Nanobody variants against an LRR domain containing protein from Cannabaceae

The surface that the starting nanobody covers lies near the N-terminal end of the target sequence, where asparagines and serines mix with exposed methionine, leucine, proline and phenylalanine side chains. The target is a leucine-rich repeat (LRR) domain containing protein from Cannabaceae, and the sequence may represent just one domain of it.

Target sequence: MNLSNNNFSGKIPNPSAKFTNFPKIYMSFNHFKGLVPYFLFEVAALHLLCNRFSKLNAICDFNNDSLLSFLDISSNQLFVELPDCWMGFKELHVLLLANNKLSGKIPISIGSLTQIKTLHLGNDNLSAQLPSSLKHSET

Starting nanobody (VHH): QVQLQESGGGLVQAGGSLRLSCAASGNTFSIYAMGWYRQAPGKEREFVAGILDDLTSYADSVKGRFTISRDNAKNTVYLQMNSLKPEDTAVYYCAAVLSSTYGRYWGQGTQVTVSS

Predicted starting complex, target first:
Amino acid sequence: MNLSNNNFSGKIPNPSAKFTNFPKIYMSFNHFKGLVPYFLFEVAALHLLCNRFSKLNAICDFNNDSLLSFLDISSNQLFVELPDCWMGFKELHVLLLANNKLSGKIPISIGSLTQIKTLHLGNDNLSAQLPSSLKHSET
Amino acid sequence: QVQLQESGGGLVQAGGSLRLSCAASGNTFSIYAMGWYRQAPGKEREFVAGILDDLTSYADSVKGRFTISRDNAKNTVYLQMNSLKPEDTAVYYCAAVLSSTYGRYWGQGTQVTVSS
Repeated sequence: MNLSNNNFSGKIPNPSAKFTNFPKIYMSFNHFKGLVPYFLFEVAALHLLCNRFSKLNAICDFNNDSLLSFLDISSNQLFVELPDCWMGFKELHVLLLANNKLSGKIPISIGSLTQIKTLHLGNDNLSAQLPSSLKHSET
Repeated sequence: QVQLQESGGGLVQAGGSLRLSCAASGNTFSIYAMGWYRQAPGKEREFVAGILDDLTSYADSVKGRFTISRDNAKNTVYLQMNSLKPEDTAVYYCAAVLSSTYGRYWGQGTQVTVSS
């Protein structure tokens, strides 16, 4: 599903049909805001670069094993601490969260990401970090 | 699969109006979003307007002049184009985005020509 560069704003609506075959979703370069809804985490790859999303707490509502392998929420409006709810994301290889306003500690559940190959975190809510950082936060 | 059929293109004087229609058929229940793109000669295809449930979106160049709307009973999306300018001259393509597949489905396109 590709909705990138479409200038949409507001909250992402629920689809009428359920996702099949765990699709890849491209919604980068819009103005979507609010909580990232939990149904987006039911997919294989999620591209949300350059939006207005503020919260990720919906990952805590996800009770099943996730097939999500790629997550990019770089250059959004994420505030406060990352939720400590990463235990179900065992297939995650890439997690990009740079250029947000995140604060606080890296959650202990990040250690459950045993397949992770790339982890980029913005950990300063008062400064811009370069989005081209390819690797490593402290573990 | 989804098939898209555009209609309503043509020749119009600057300041005039046109209404484009796009009828969807086939697996229309899977449609998550619909929209309009345009391509002028020698240019890349660019986004014009989109509709996603009750959300509408417009390119900056058409805001306040173009209106996208949807008739769910007919599986049809409309583009009302007012205050047309010569710069709006292009082939206009209907697009659909399905919840079950990657990418966009395209119509054949309809020519819009705005004379000065």

Residues are numbered sequentially along each chain, not by an antibody scheme. All structures and binding outcomes here are computed, and none is measured.

Initially, the binder's CDR1 lies against a region around target P15, CDR2 covers target F8 and P13, and CDR3 meets the target's first residues and F19. Framework residues Y37 and F47 contact target N6. Each variant is made from the baseline, the best design so far, and is compared with it. All changes are in the binder.

1. F29→V with L55→I yields a binder predicted to grip the target far less firmly than the baseline. Binder F29 rests against target S16 and A17, and binder L55 against target F8, but the variant cannot be placed reliably. Both new side chains branch close to the backbone, and valine is much smaller than phenylalanine. The effects cannot be separated, and the starting design stays.

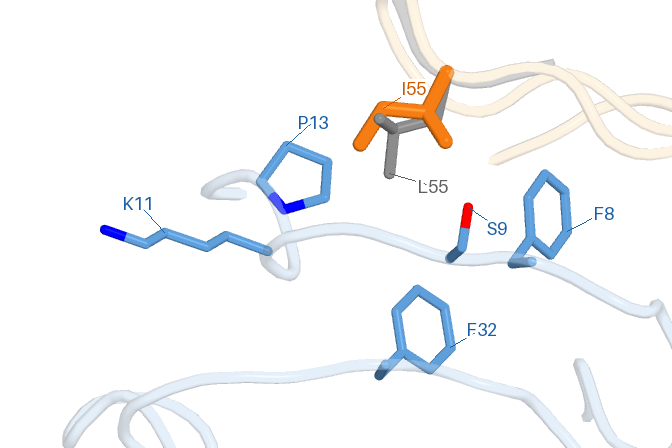
L55→I near target F8, S9 and P13, with the old side chain gray, the new one orange and target residues blue. Throughout, dashed lines are the polar contacts of just the one model drawn; the description keeps to bonds found in a majority of the models.

2. For Y32→Q with L55→F, the model expects binding to fall sharply. Binder Y32 lies against target M1, L3, P15 and M27 and hydrogen-bonds to the backbone of target P13. Glutamine lacks its broad ring, while phenylalanine at 55 might crowd target F8. No dependable arrangement emerges to test either idea, and neither change is kept.

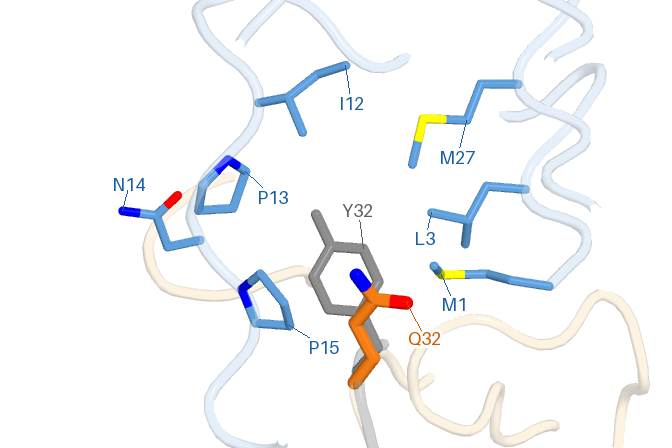
Y32→Q among target M1, L3, P13, P15 and M27.

3. The L98→I, Y102→W variant looks, in prediction, like a better binder than the baseline. Binder Y102 only grazes the target, whereas W102 hydrogen-bonds to target N2 and lies against N2, F19, P23 and I25. Binder position 98 goes from brushing target M1 to having no stable contact. Elsewhere, binder S100 gains backbone pairing with target T20, while binder Y32 and V97 lose their packing with target M1. The larger indole plausibly suits the nonpolar patch, though I98 may help by shaping the loop. Both changes enter the baseline.

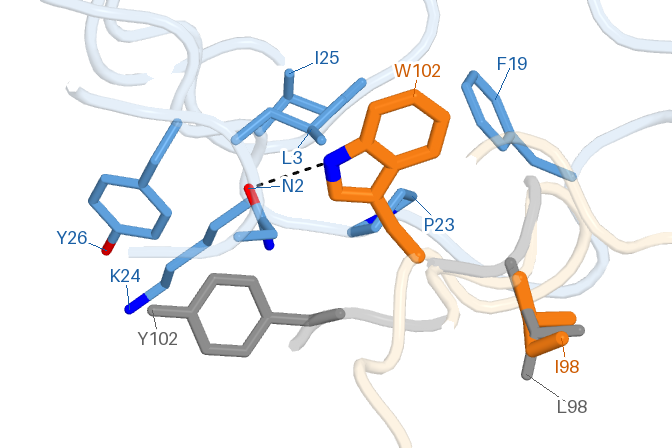
Y102→W and L98→I with target N2, F19, P23 and I25.

4. S99→G with S100→G gives a much weaker predicted grip than the baseline. Binder S99 touches target P15, and binder S100 bonds through its backbone to target T20. Glycine retains those backbone groups, so the variant's failure to settle on the target may reflect a more flexible CDR3. The serines stay.

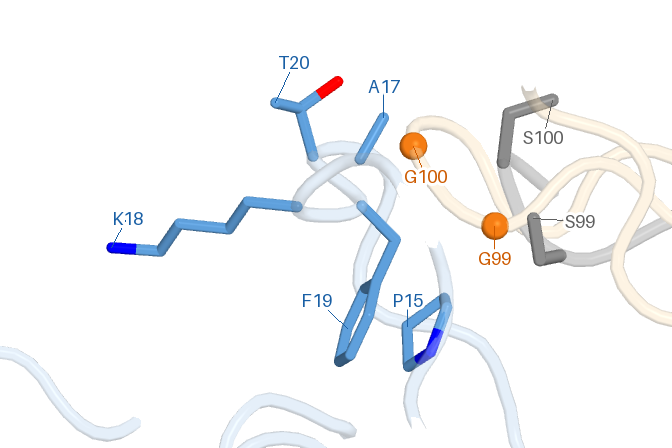
S99→G and S100→G beside target P15, F19 and T20.

5. For Y32→F with G50→N, binding is expected to drop steeply, and the binder's placement becomes uncertain. Phenylalanine keeps the ring that meets target L3, P13 and P15 but lacks the hydroxyl that can bond to the P13 backbone. Asparagine adds bulk where binder G50 just reaches target F8. Either could be responsible, and both are discarded.

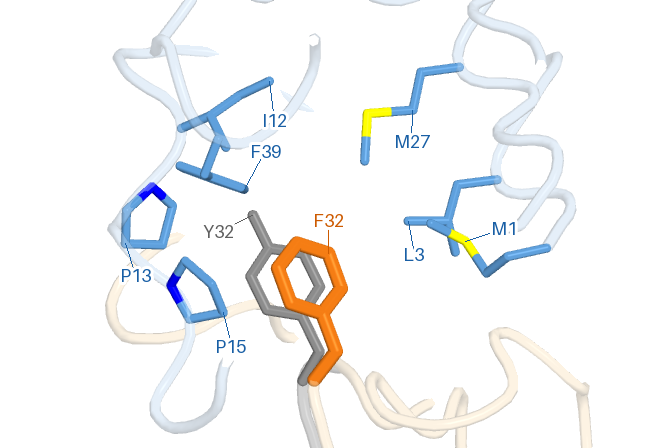
Y32→F with target L3, P13, P15 and M27.

6. The Y32→K, S100→E variant is modelled as a far worse binder than the baseline and is dropped. It has no well-defined position on the target. Lysine brings a charge to the nonpolar surface of target L3, P13 and P15, and glutamate brings another beside the backbone pairing with target T20. Burying either could be costly.

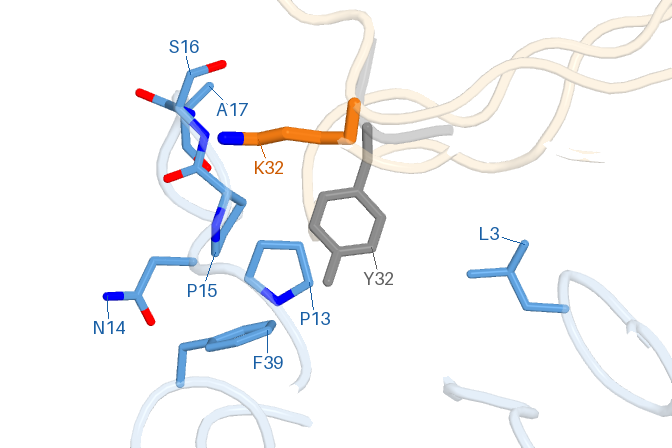
Y32→K near target L3, P13 and P15.

7. Y32→V with Y58→F produces a binder expected to hold the target far less firmly, so the baseline stands. Valine is probably too short to span target L3, P13 and P15, and its side chain cannot hydrogen-bond. Binder Y58 bonds to target N7 through its backbone, which phenylalanine preserves. This points toward position 32, though no trustworthy complex is available to confirm it.

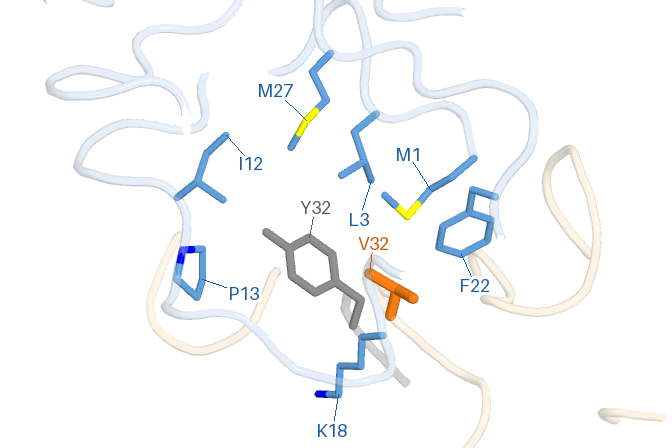
Y32→V near target M1, L3, P13 and M27.

8. For L55→I with S57→G, the model expects binding to rise greatly. Binder I55 keeps leucine's contact with target F8 and adds target S9. Binder G57 gives up serine's packing against target F8 and its hydrogen bonds to the backbone of target N6 and N7. Farther away, binder A33 and A95 gain contact with target M1, and binder Y37 bonds to the backbone of target N2, while binder W102 loses contacts with N2. Removing the serine side chain may let the binder reseat. L55→I also appears in variant 1, so its effect evidently cannot be judged apart from the accompanying changes. Both changes are carried forward.

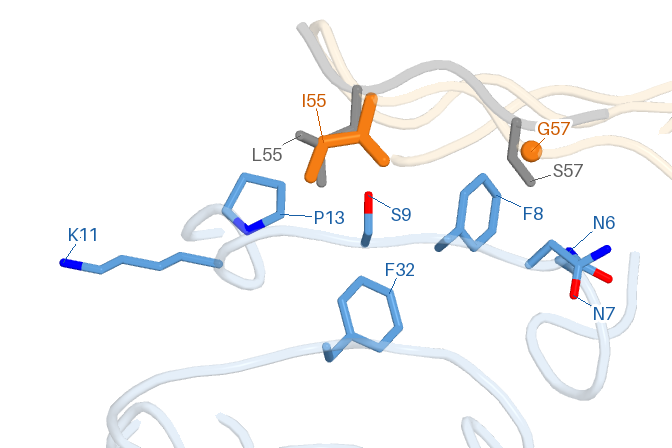
L55→I and S57→G beside target N6, N7, F8 and S9.

9. The F29→H, S99→Y variant looks much worse than the new baseline in predicted binding and is set aside. Binder F29 bonds through its backbone to target S16, while binder S99 skims target P15, S16, A17 and F19. Tyrosine may be too large there, or the more polar histidine may unsettle CDR1. The variant's docking is too uncertain to tell.

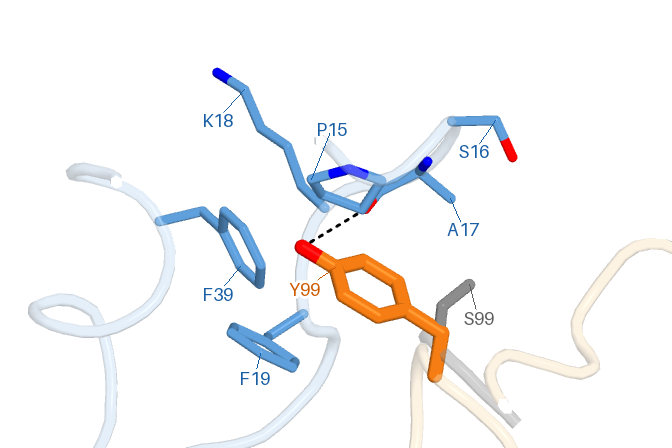
S99→Y near target P15, S16, A17 and F19.

10. D53→E with I55→Y yields a far looser computed grip, with no reliable binding geometry. In the baseline, binder D53 rests against target P13 and binder I55 against target F8 and S9. Both replacements are larger, which suggests that this part of CDR2 has little spare room. Neither is retained.

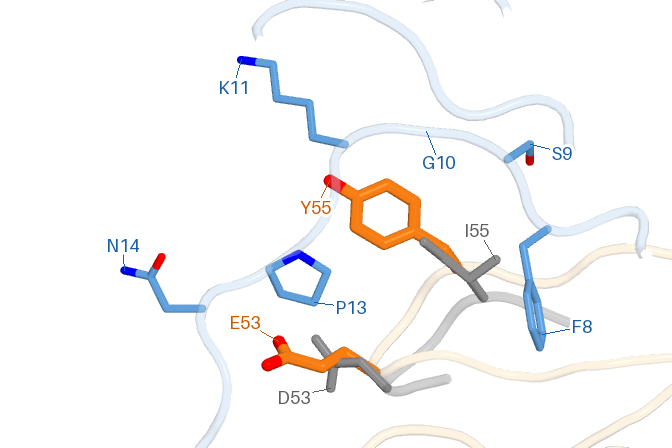
I55→Y and D53→E with target F8, S9, K11 and P13.

11. For M34→F with S99→D, predicted binding holds about level. Binder position 34 only brushes target M1, before and after. Binder D99 sits more closely than serine against target P15 and S16 and hydrogen-bonds to S16, as does binder S30. However, binder F29 loses its bond to target S16, and binder I55 loses target S9. The gains and losses may cancel, and the baseline is unchanged.

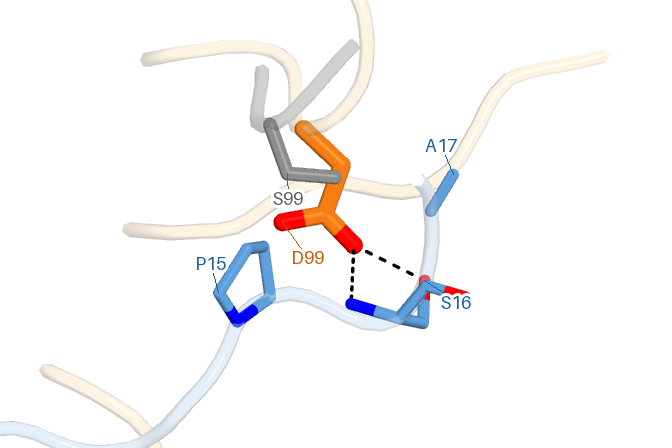
S99→D beside target P15, S16 and A17.

12. The Y32→I, S100→T variant is predicted to be a far poorer binder, and it finds no clear seat on the target. Isoleucine is nonpolar but offers target L3, P13 and P15 neither a flat ring nor a hydroxyl. Threonine's branch could also disturb the backbone pairing with target T20. Both changes are dropped.

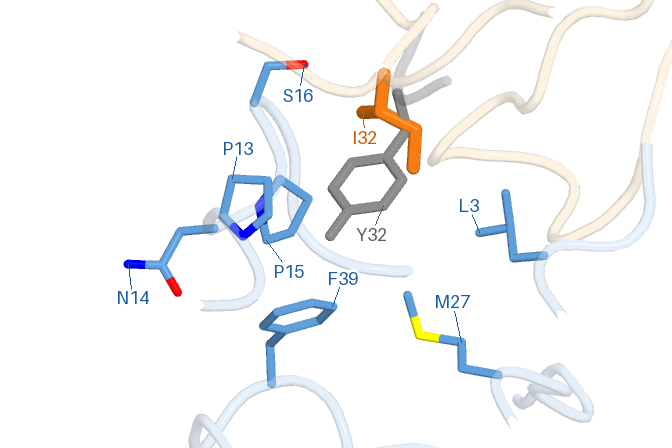
Y32→I among target L3, P13, P15 and M27.

13. Y32→F with G35→D gives a binder modelled to grip much less firmly, and it is not kept. The hydroxyl that reaches target P13 is again removed, and a charged side chain appears where binder G35 lightly touches target M1. Aspartate probably fits poorly beside that methionine, but without a dependable structure or a single change, the cause stays open.

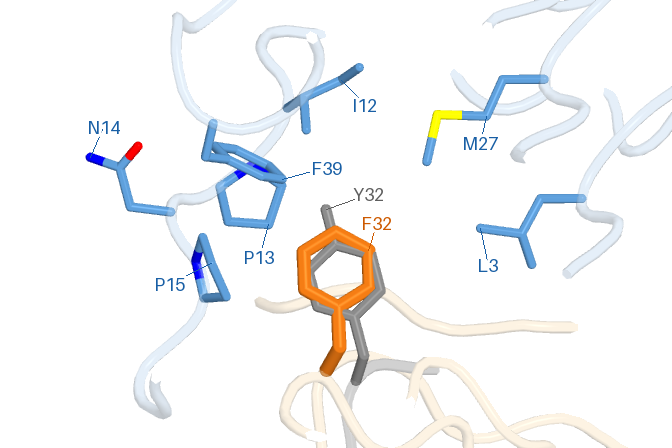
Y32→F near target L3, I12, P13 and P15.

14. For G50→A with A96→D, the model expects a large fall in binding, so the baseline remains. Binder G50 has only marginal contact with target M1 and F8, and binder A96 with target M1. These contacts do not explain why the variant cannot be positioned. Added bulk or charge may disturb the nanobody's own packing.

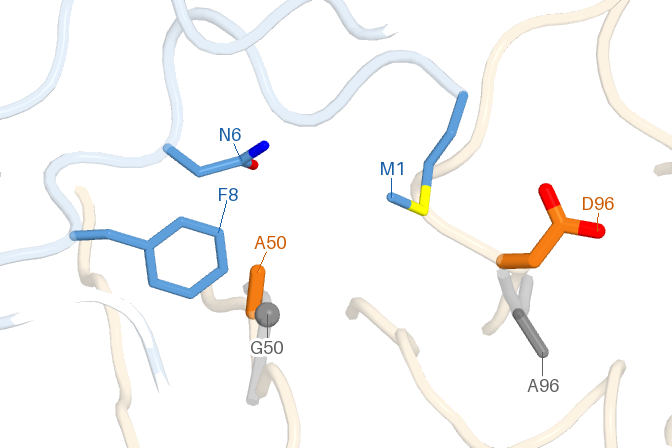
G50→A and A96→D with target M1, N6 and F8.

15. The Y32→R, S99→G variant appears in the model as a much worse binder, with no settled orientation, and is discarded. Arginine puts a flexible, charged chain in place of the ring against target L3, P13 and P15. Glycine at 99 removes little direct contact but may loosen CDR3, as suspected in variant 4.

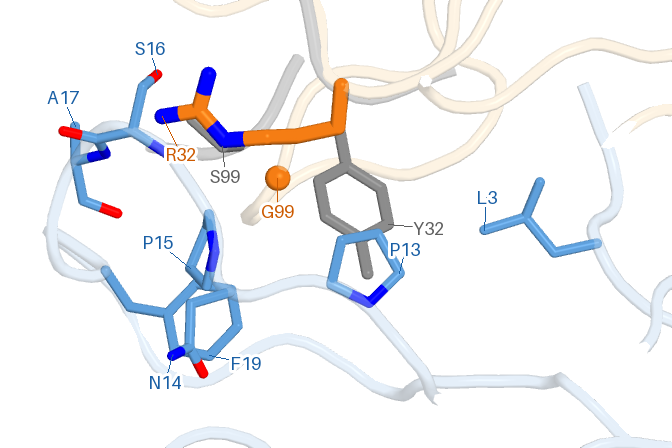
Y32→R and S99→G near target L3, P13, P15 and F19.

16. Y32→L with S100→D leaves a far weaker predicted hold on the target, and neither change is adopted. Leucine may fit target P13 and P15 less well than a ring, and its side chain cannot bond to the P13 backbone. Aspartate adds charge beside target T20. The resulting complex is too uncertain to distinguish these effects.

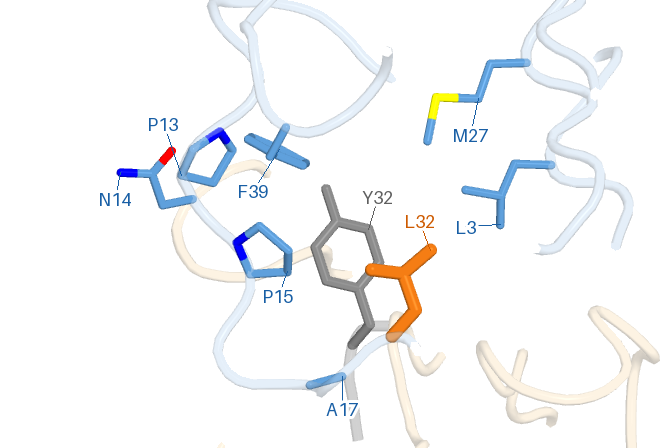
Y32→L beside target L3, P13, P15 and M27.

17. For G57→S with R104→K, binding is expected to fall a long way, and the binder has no reliable placement. Lysine may not reproduce the contact of binder R104 with target M1. Restoring serine near target N6, N7 and F8 also recreates the I55 and S57 combination of variant 1, hinting that I55 may need glycine at 57. The baseline stays.

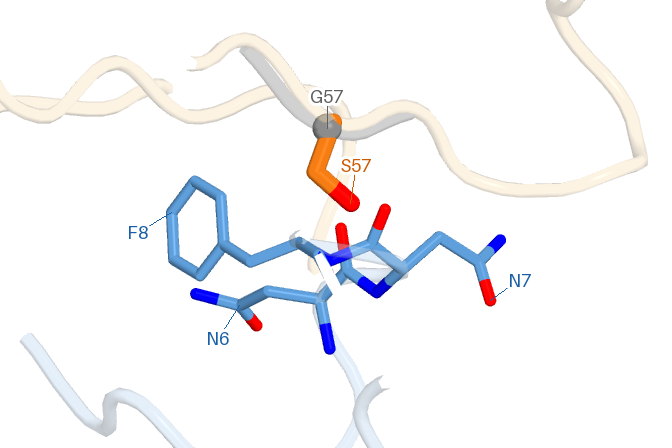
G57→S beside target N6, N7 and F8.

18. The Y32→F, G50→S variant looks far worse than the baseline in computed binding and is not carried forward. It lacks the hydroxyl directed at target P13, adds a side chain near target M1 and F8, and yields no convincing complex. As in variants 5 and 13, Y32→F accompanies the loss of a glycine, so the hydroxyl's own value is unresolved.

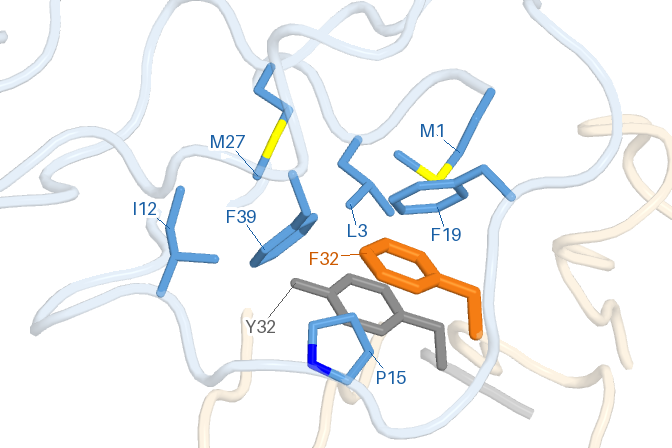
Y32→F among target M1, L3, P15 and M27.

The best design overall is variant 8, which carries L55→I, S57→G, L98→I and Y102→W. It is predicted to bind far better than the starting nanobody, and its modelled interface is moderately confident.

Final sequence: QVQLQESGGGLVQAGGSLRLSCAASGNTFSIYAMGWYRQAPGKEREFVAGILDDITGYADSVKGRFTISRDNAKNTVYLQMNSLKPEDTAVYYCAAVISSTWGRYWGQGTQVTVSS

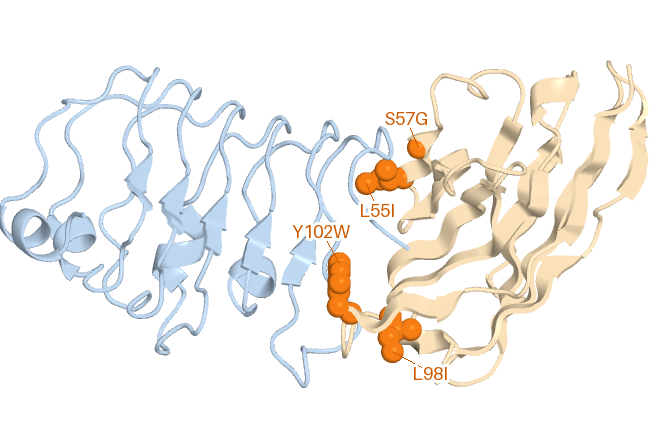
The whole final complex, with the target pale blue, the binder pale orange and the side chains that differ from the start as orange spheres.

The predictions favor a binder that covers the nonpolar patches of this loop-rich site and hydrogen-bonds to its exposed backbone. Tyrosine at binder position 32 serves both purposes at target L3, P13 and P15, and tryptophan at 102 covers target L3, F19, P23 and I25. In CDR2, the favored arrangement has aliphatic L52 and I55 against target F8, the short D53 against target P13, and glycine at 57. Binder A33, Y37, A95, V97 and R104 surround target M1. Binder F29, Y58, S100 and T101 bond through their backbones to target S16, N7, T20 and N21 respectively, so they probably need side chains that preserve the local shape.

The predictions disfavor variants that replace binder Y32 or S100, put glycine or tyrosine at 99, place an aromatic ring at 55, or add side chains at G35 or G50. Those altering binder F29, D53, A96 or R104 also fare badly, whereas aspartate at 99 with phenylalanine at 34 is tolerated. Because every variant pairs two changes, each of these preferences is an inference. Overall fit appears to matter more than added hydrogen bonds: predicted binding stays level when D99 makes new ones, and improves most in a variant that gives up those of S57.